Biochemist: How does a binder grip a surface where greasy tryptophan, leucine and isoleucine side chains lie among carboxylates that prefer water? That is the problem at this site on a universal stress protein from Halorubellus.

The target is: MPERVLVPFDGSPLSRRALEWTATEFPDSTAVVLYVIDQQHDETASEGWGDHPGEWEDWLDDREDHARDLFDDARAIADAHGAEIDTAVGIGRVTTEILDAIDTFDVGLVAIGLHGRTRFVEILPGETAGAVMRKSPVPVVIVRNPPAV

The starting nanobody is: DVQLVESGGGLVQAGGSLRVSCAASGRTLIILLMGWFRQAPGKEREFVAAINSNGSSTYYADSVKGRFTISRDSAKNTVYLQMNSLKPEDTAVYYCAAIAPRSDILLITGDFALYWGQGTQVTVSS

Co-folded model of the target and the binder:
């Protein structure tokens, strides 16, 4: 029985489902909800910061607002299932930050959605889920859409 | 409540090297991003380099790529900028910057703050 379960969370349907699954299956565990600001897909990282000092401030404000919205969603899900969560933010490559968080927060399991966005082939894991599955030092549960009711 | 102190600035000949450092102190459990900006006389402050909390991701402005290296000593909460092959146009005040949660608790609420150091002068003579 893991004490803490890592739930990478970007607000996508599968990330929300992974949190619901965690709250249902591990009611005594704390879900560590991790949002990663993805440098690789964030055009404002190095170049977007430019030569203007306010660029980091504006970028940070935008990312702070987004993180707050995501964590409000995560808390609503957790409250609906009577689960406890902690929230965390990383900045960097998504897979690297997820793997680092396993050690940082001493988690015993990762619950991750099959993919964060729709892929043209729905049975294949997304780049993040695939890499975490291959590299994780702890069990990984990959959460996918259930059949329609 | 994060304080950033730069050191290591100075005068150096073109083609030379210099290492500046930034030590973070105060009540911080997590510093998400630390980095360097610079401001030359009469110019806007510009991004130079940054490094994330675990050192796995580094970011560089195009003008310094291949010449500057950012690194981090997490045990001391210190960031270094190794500046090689220095040019006169690298002359500037170099400012340390850090992004950290506003709260000192492990709970991250999405509230972040940007902290600045006082700056250290780097002068590259021809």
């Amino acid at each position: 029985m893991p004490e803490r379960v890592l739930v990478p969370f970007d607000g996508s349907p599968l990330s929300r489902r992974a949190l619901e699954w965690t709250a249902t299956e591990f009611p005594d565990s704390t879900a560590v909800v991790l949002y990663v600001i993805d440098q690789q897909h964030d055009e404002t990282a190095s170049e977007g910061w430019g030569d203007h000092p306010g660029e980091w401030e504006d970028w940070l404000d935008d990312r702070e607002d987004h993180a707050r919205d995501l964590f409000d969603d995560a808390r609503a899900i957790a409250d609906a299932h009577g689960a406890e969560i902690d929230t965390a933010v990383g900045i960097g490559r998504v897979t690297t930050e997820i793997l680092d968080a396993i050690d940082t927060f001493d988690v015993g399991l990762v619950a991750i959605g099959l993919h964060g966005r729709t892929r043209f082939v729905e049975i294949l894991p997304g780049e993040t889920a695939g890499a975490v599955m291959r590299k994780s030092p702890v069990p990984v549960v990959i959460v996918r859409n259930p059949p329609a009711v | 409540d994060v304080q950033l102190v730069e050191s290591g600035g100075g005068l150096v000949q073109a083609g030379g090297s210099l290492r500046v450092s930034c030590a973070a102190s105060g009540r911080t459990l997590i510093i998400l991003l630390m980095g360097w900006f610079r401001q030359a006389p009469g110019k806007e402050r510009e991004f130079v380099a940054a490094i994330n909390s675990n050192g796995s991701s580094t970011y560089y402005a195009d003008s310094v790529k291949g010449r500057f290296t950012i690194s981090r000593d997490s045990a001391k909460n210190t960031v270094y900028l190794q500046m090689n092959s220095l040019k006169p146009e690298d002359t500037a005040v170099y400012y340390c910057a850090a992004i950290a949660p506003r709260s000192d608790i492990l709970l991250i609420t999405g509230d972040f703050a940007l902290y600045w150091g006082q700056g250290t002068q780097v002068t590259v003579s021809s």

Structural biologist: The structures and binding outcomes here are all computed, not measured. Numbering runs sequentially along each chain, without an antibody scheme. Each step makes substitutions in the template, meaning the best nanobody so far.

Biochemist: Take Ser56Phe/Phe112Asn. In CDR2, Ser56 hydrogen-bonds to target Glu97; in CDR3, Phe112 rests against target Leu60, Glu64 and Val89. Is the variant predicted to bind worse than the template?

Structural biologist: Yes, far worse, and no reliable binding pose emerges. Losing either the hydrogen bond or the aromatic packing could be responsible.

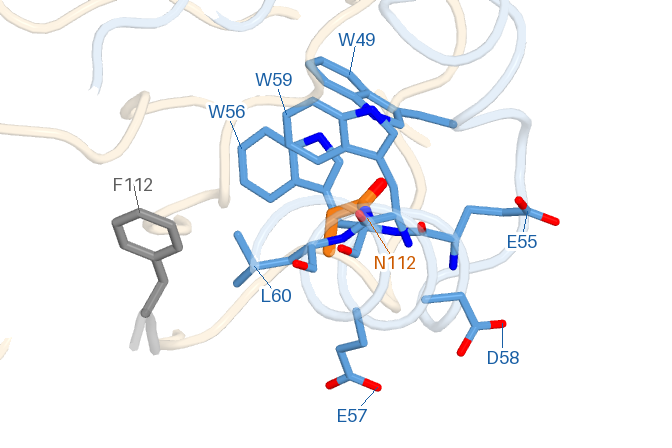
Phe112Asn is overlaid on the template pose near target Trp56 and Leu60, with the old side chain gray, the new one orange and target residues blue. Each close-up shows one of several predicted models, with close polar atoms joined by dashes; the text counts only contacts that most of the models share.

Biochemist: In CDR3, Arg102 forms a salt bridge with target Glu64, while Leu107 has no steady partner. Is Arg102Val/Leu107Tyr expected to enhance or reduce affinity?

Structural biologist: It is expected to reduce it sharply. The lost bridge is a possible cause, but without a dependable pose the contacts cannot settle it.

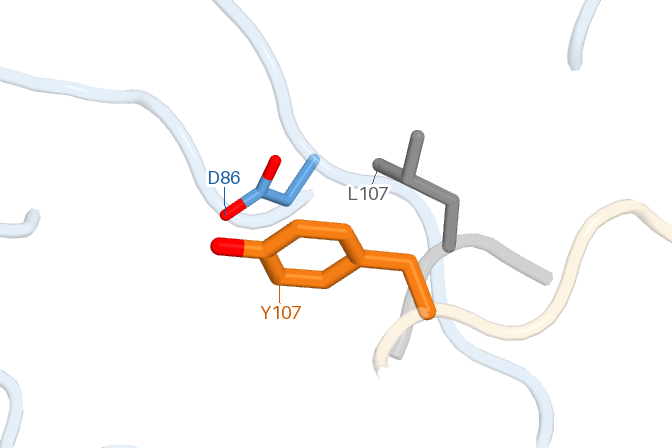
Leu107Tyr is overlaid on the template pose beside target Asp86.

Biochemist: Gly35 in CDR1 makes no consistent contact, and Ala50 in CDR2 touches target Trp49. Is Gly35Trp/Ala50Tyr predicted to be a poorer binder?

Structural biologist: Yes, much poorer. Its placement is uncertain, though large rings replacing such small residues might crowd the binding face.

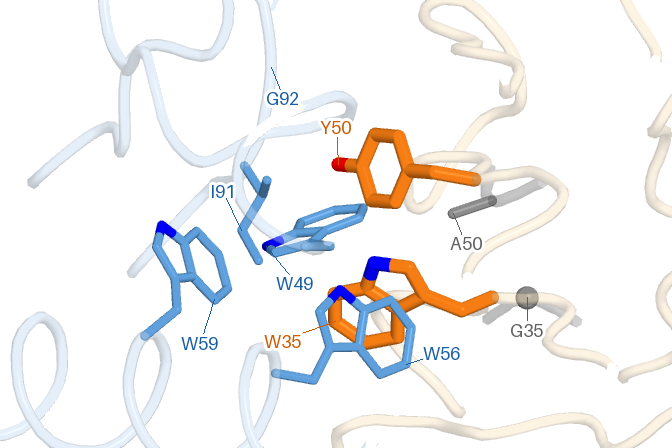
Gly35Trp/Ala50Tyr is placed on the template pose near target Trp49, Trp56 and Trp59.

Biochemist: Asn54 in CDR2 hydrogen-bonds to target Glu97 and Asp100, and Ile99 in CDR3 meets target Trp56, Trp59 and Leu60. Would Asn54Leu/Ile99Phe be an upgrade?

Structural biologist: No, a predicted downgrade, with no trustworthy pose. Leucine's side chain cannot donate hydrogen bonds to those carboxylates, and phenylalanine may fit poorly in isoleucine's place.

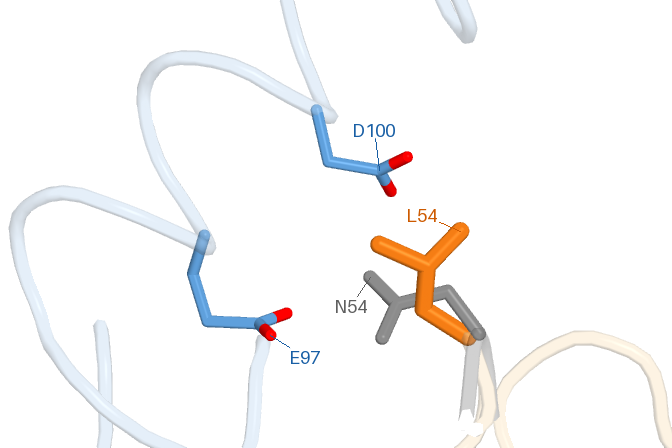
Asn54Leu is superimposed on the template pose beside target Glu97 and Asp100.

Biochemist: Ala50Ile/Leu107Arg changes the alanine against target Trp49 and the unengaged CDR3 leucine. Would it help or hurt the interaction?

Structural biologist: It is predicted to hurt. Ile50 reaches target Trp49 and Trp56, and Arg107 forms a salt bridge with target Asp86. However, binder Phe47 loses target Trp49, and binder Tyr59 loses target Gln39. The gains may come at the cost of neighbouring packing.

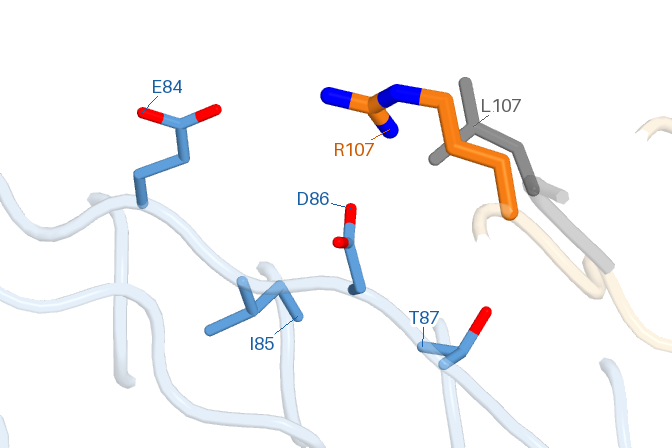
Leu107Arg is shown with target Glu84, Asp86 and Thr87.

Biochemist: Leu33 in CDR1 nestles against target Trp49, Trp56 and Ile91, while Ile99 lies along the target helix bearing Leu60. Is Leu33Gln/Ile99Leu worth pursuing?

Structural biologist: No, its predicted binding is far worse, and its orientation is unresolved. A polar amide probably suits that greasy patch badly, though altered branching at 99 could also matter.

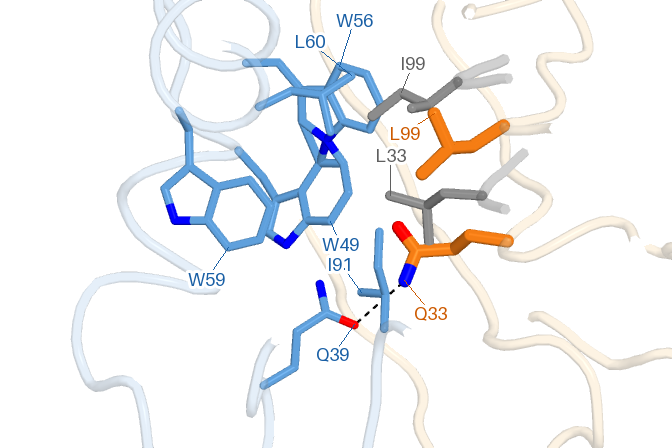
Leu33Gln/Ile99Leu appears among target Trp49, Trp56, Leu60 and Ile91.

Biochemist: Ser56Asn/Leu106Ile replaces the serine bonded to target Glu97 and a CDR3 leucine that grazes target Thr87. Does it bind worse in the prediction?

Structural biologist: Yes, far worse. No convincing pose emerges, and the contacts do not explain so large a penalty for such mild substitutions.

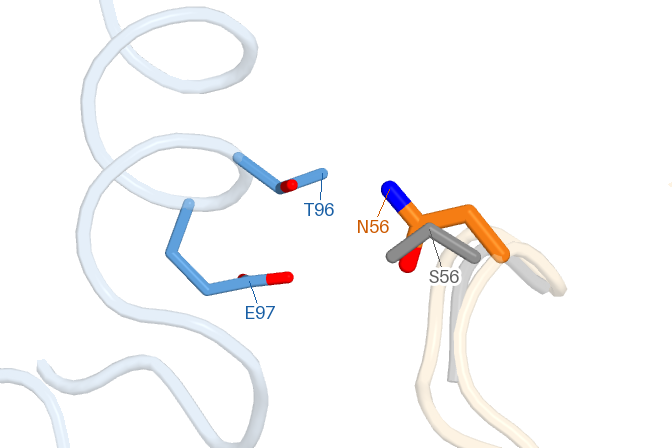
Ser56Asn is overlaid on the template pose near target Thr96 and Glu97.

Biochemist: Ser56Asp/Tyr59Arg changes that serine again, plus a CDR2 tyrosine lying against target Gln39 and Trp49. Should we expect enhanced or reduced affinity?

Structural biologist: Reduced affinity is expected. Asp56 makes a backbone hydrogen bond with target Arg93 and also bonds to target Thr96, while Arg59 keeps target Trp49. But the nanobody shifts: its Leu32, Leu33 and Arg45 lose target Val89, Ile91 and Pro53, respectively. Repulsion between Asp56 and target Glu97 might contribute.

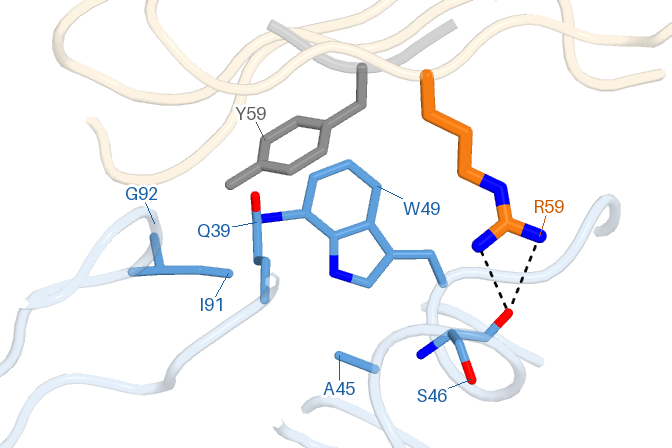
Tyr59Arg is shown with target Gln39, Trp49 and Ile91.

Biochemist: Binder Ala50 and Tyr59 both touch target Trp49. Is Ala50Gly/Tyr59Asp a poorer binder than the template?

Structural biologist: Yes, it is predicted to be much poorer, with no settled placement. Removing a methyl group and exchanging a ring for a carboxylate probably strips nonpolar cover from that tryptophan.

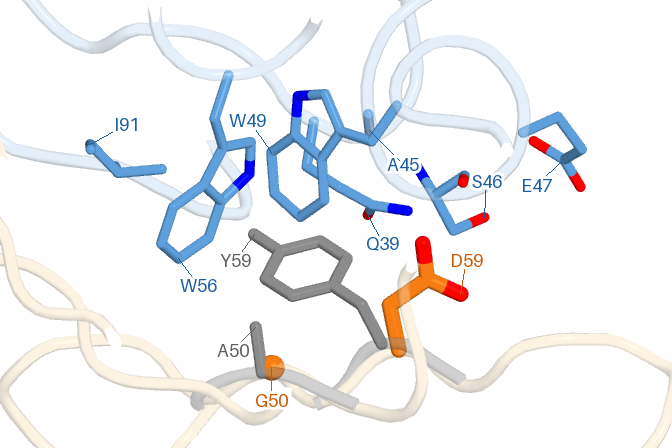
Ala50Gly/Tyr59Asp is laid onto the template pose near target Gln39, Glu47 and Trp49.

Biochemist: Suppose Gly35Glu/Arg102Leu replaces the unengaged glycine and the arginine paired with target Glu64. Would that be an upgrade?

Structural biologist: No, a computed downgrade. The pose is uncertain, but a carboxylate near the hydrophobic part of the interface could be costly, as could the change at 102.

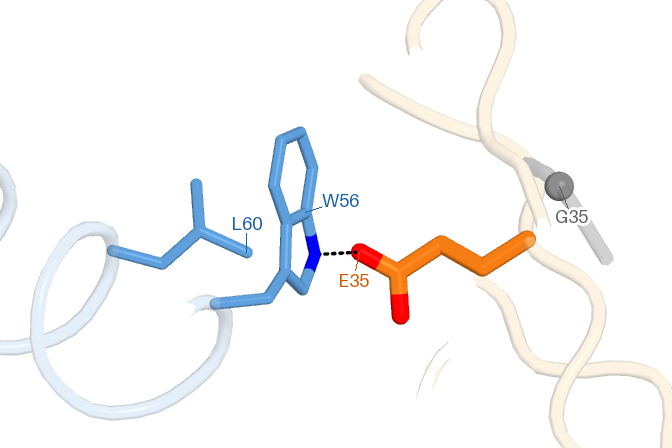
Gly35Glu appears with target Trp56 and Leu60.

Biochemist: Arg102Asn/Phe112Leu changes the same bridging arginine and the ring against target Leu60, Glu64 and Val89. Would it help or hurt?

Structural biologist: It is predicted to help, and this variant becomes the template. Asn102 has no steady partner, while Leu112 keeps target Leu60 and a backbone hydrogen bond with target Glu64. These reduced contacts do not explain the gain, but the salt bridge appears dispensable here.

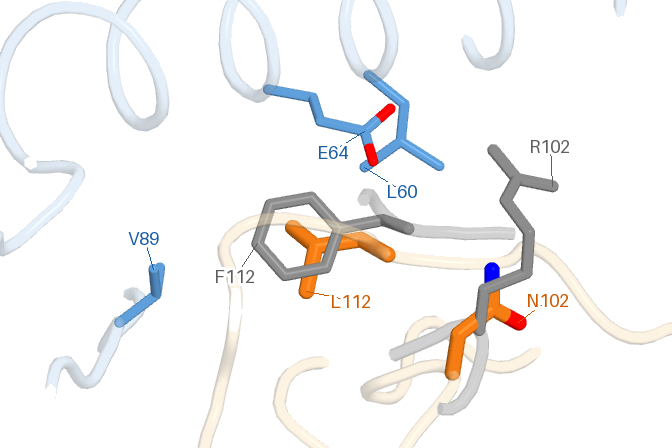
Arg102Asn/Phe112Leu is shown with target Leu60, Glu64 and Val89.

Biochemist: In this template, CDR3 Ala97 only brushes target Trp56, and Leu112 leans on target Leu60. Is Ala97Trp/Leu112Trp worth pursuing?

Structural biologist: Yes, it is predicted to bind better, and both substitutions carry forward. Trp97 packs against target Trp56. Trp112 spreads across target Ile37, Leu60, Arg63, Glu64, Ala67 and Val89, keeping the backbone bond, and binder Asp111 gains its own backbone bond with that glutamate. Binder Phe47, Ile99 and Leu114 lose target Trp49, Trp59 and Trp56, respectively. The broad indole rings plausibly outweigh those losses, though neither can be credited alone.

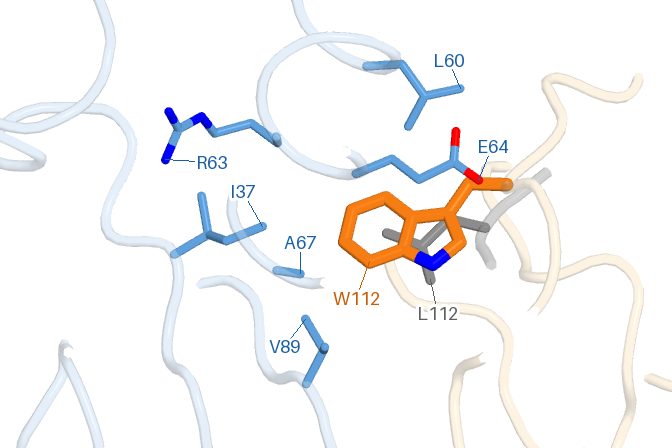
Leu112Trp is shown among target Ile37, Leu60, Arg63, Glu64, Ala67 and Val89.

Biochemist: Thr109Trp/Trp112Arg changes a CDR3 threonine without a stable contact and the tryptophan covering that patch. Is this a poorer binder?

Structural biologist: Yes, far poorer by prediction. Trp109 reaches target Ile37, Leu60, Glu64, Phe71 and Val89, while Arg112 merely skims target Glu57 and Glu64. Apparently a ring supplied from elsewhere in the loop cannot compensate for arginine at 112.

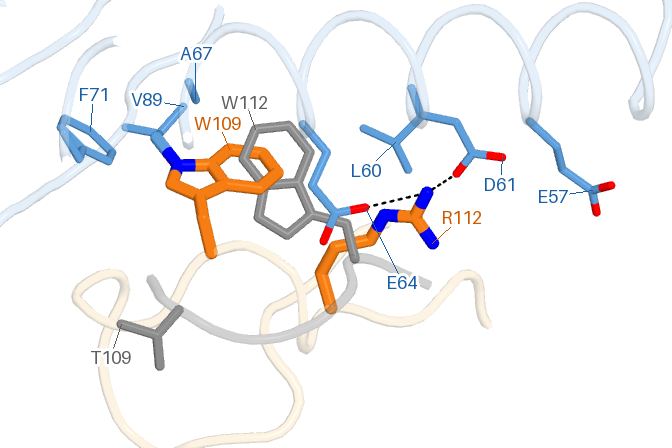
Thr109Trp/Trp112Arg appears with target Glu57, Leu60, Glu64, Phe71 and Val89.

Biochemist: Binder Leu33 still meets target Trp49, Trp56 and Ile91, and Leu106 now touches target Phe105. Is Leu33Phe/Leu106Ile expected to raise or lower affinity?

Structural biologist: It is expected to lower it greatly, and no reliable pose results. Shape may matter as much as hydrophobicity at 33, but Leu106Ile also occurs in an earlier unfavorable pair, so either could be responsible.

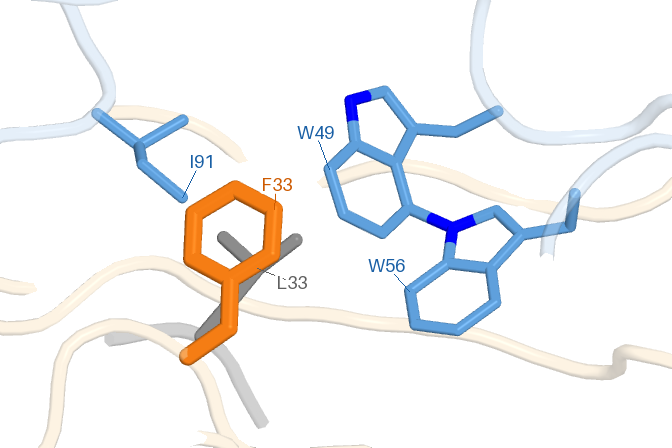
Leu33Phe is shown with target Trp49, Trp56 and Ile91.

Biochemist: Pro101Leu/Leu106Ser replaces a CDR3 proline with no regular partner and that leucine against target Phe105. Is it worse at binding?

Structural biologist: No, it is predicted to be better and becomes the template. Leu101 has no steady contact, Ser106 lightly touches target Asp86 and Thr87, and binder Leu107 loses its packing against target Asp86. The contacts leave the gain unexplained; a more accommodating loop shape is one possibility.

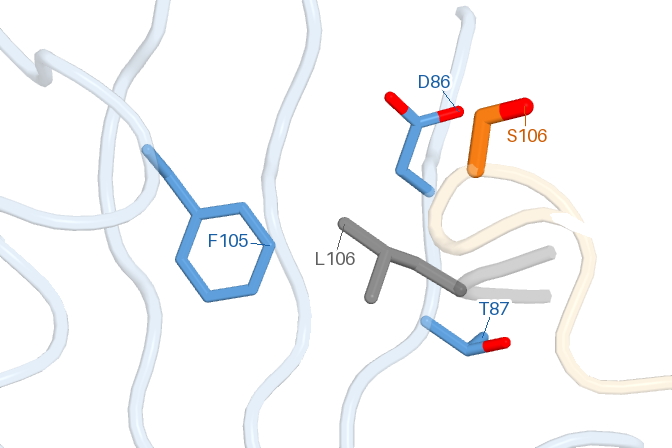
Leu106Ser appears with target Asp86, Thr87 and Phe105.

Biochemist: Asn52 in CDR2 hydrogen-bonds to the target's Ile91 backbone and Glu97, while Tyr59 rests on target Trp49. Would swapping in Asn52Tyr/Tyr59Ser be an upgrade?

Structural biologist: No, a large predicted downgrade, without a dependable pose. Tyrosine probably cannot reproduce the compact amide's bonding geometry, and serine offers the tryptophan little surface.

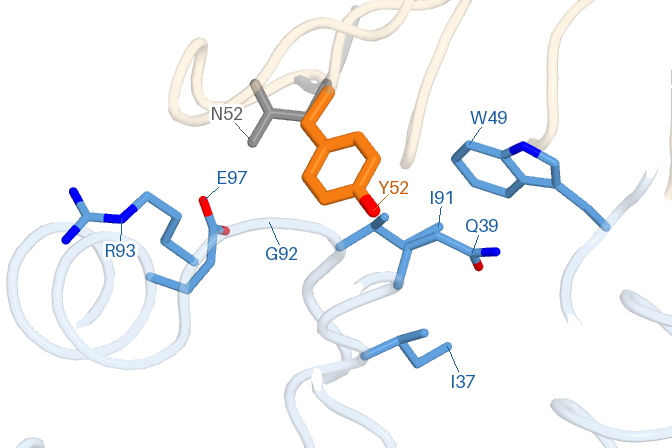
Asn52Tyr is overlaid on the template pose near target Trp49, Ile91 and Glu97.

Biochemist: Binder Ile105 in CDR3 contacts target Phe105, and Trp112 covers the patch around target Leu60. Would Ile105Gly/Trp112Leu help or hurt?

Structural biologist: It is predicted to hurt badly. Gly105 makes no lasting contact, and Leu112 retains only target Leu60 and the backbone bond with target Glu64. Lost packing at both positions is the likely cost.

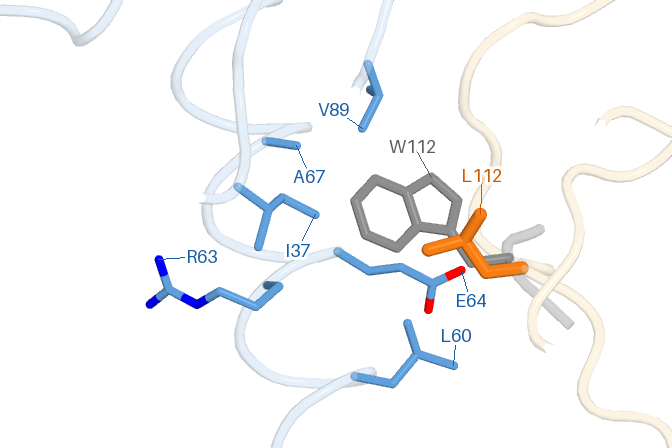
Trp112Leu is shown with target Ile37, Leu60, Glu64 and Val89.

Biochemist: Leu107Arg/Trp112Leu changes a currently unengaged leucine and that same broadly packed tryptophan. Is it worth pursuing?

Structural biologist: No, modelled binding is worse. Arg107 forms a salt bridge with target Asp86, but Leu112 touches only target Leu60 and Glu64. The bridge seemingly fails to repay the missing indole.

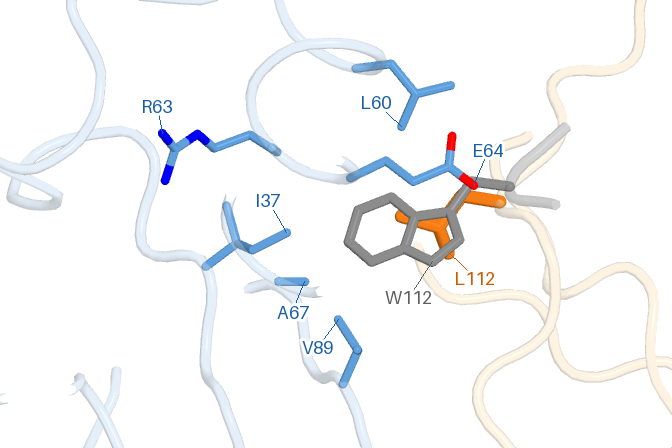
Trp112Leu appears among target Leu60, Arg63, Glu64 and Ala67.

Biochemist: Which design comes out best overall?

Structural biologist: The template carrying Ala97Trp/Pro101Leu/Arg102Asn/Leu106Ser/Phe112Trp. It is predicted to bind far better than the start, with a confidently modelled interface.

Its sequence is: DVQLVESGGGLVQAGGSLRVSCAASGRTLIILLMGWFRQAPGKEREFVAAINSNGSSTYYADSVKGRFTISRDSAKNTVYLQMNSLKPEDTAVYYCWAIALNSDISLITGDWALYWGQGTQVTVSS

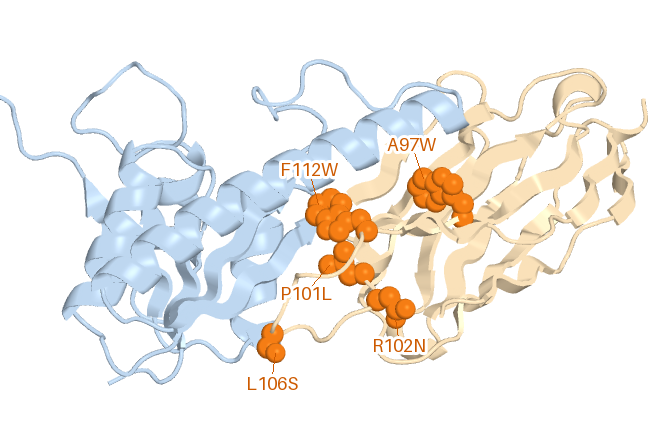
The whole final complex shows the target in pale blue and the binder in pale orange, with side chains that differ from the start as orange spheres.

Biochemist: So what does this target want from a binder?

Structural biologist: The predictions favor broad nonpolar packing bordered by neutral hydrogen-bond donors, although paired substitutions leave individual contributions uncertain. In CDR3, they favor tryptophan at 112 over the target's Leu60 and Val89 patch, together with tryptophan at 97 against target Trp56. Binder Ile99 and Ile105 add packing against target Leu60 and Phe105, respectively.

Elsewhere, the favored binder keeps Leu32 and Leu33 against target Ile91, a small Ala50, and Tyr59 against target Trp49. Its Asn52 and Asn54 supply amides to the target's acidic Glu97 and Asp100 patch, while its framework Phe37, Arg45, Phe47 and Trp116 line the target stretch from Asp51 to Trp56.

The predictions disfavor pairs that shrink binder Trp112, put bulk or charge at Gly35, or replace Leu33, Ala50, Ser56, Tyr59 or those two asparagines. They also give little reason to trade packing for salt bridges: both variants that gain a bridge to target Asp86 fare worse, while the best design does without the one from Arg102 to target Glu64.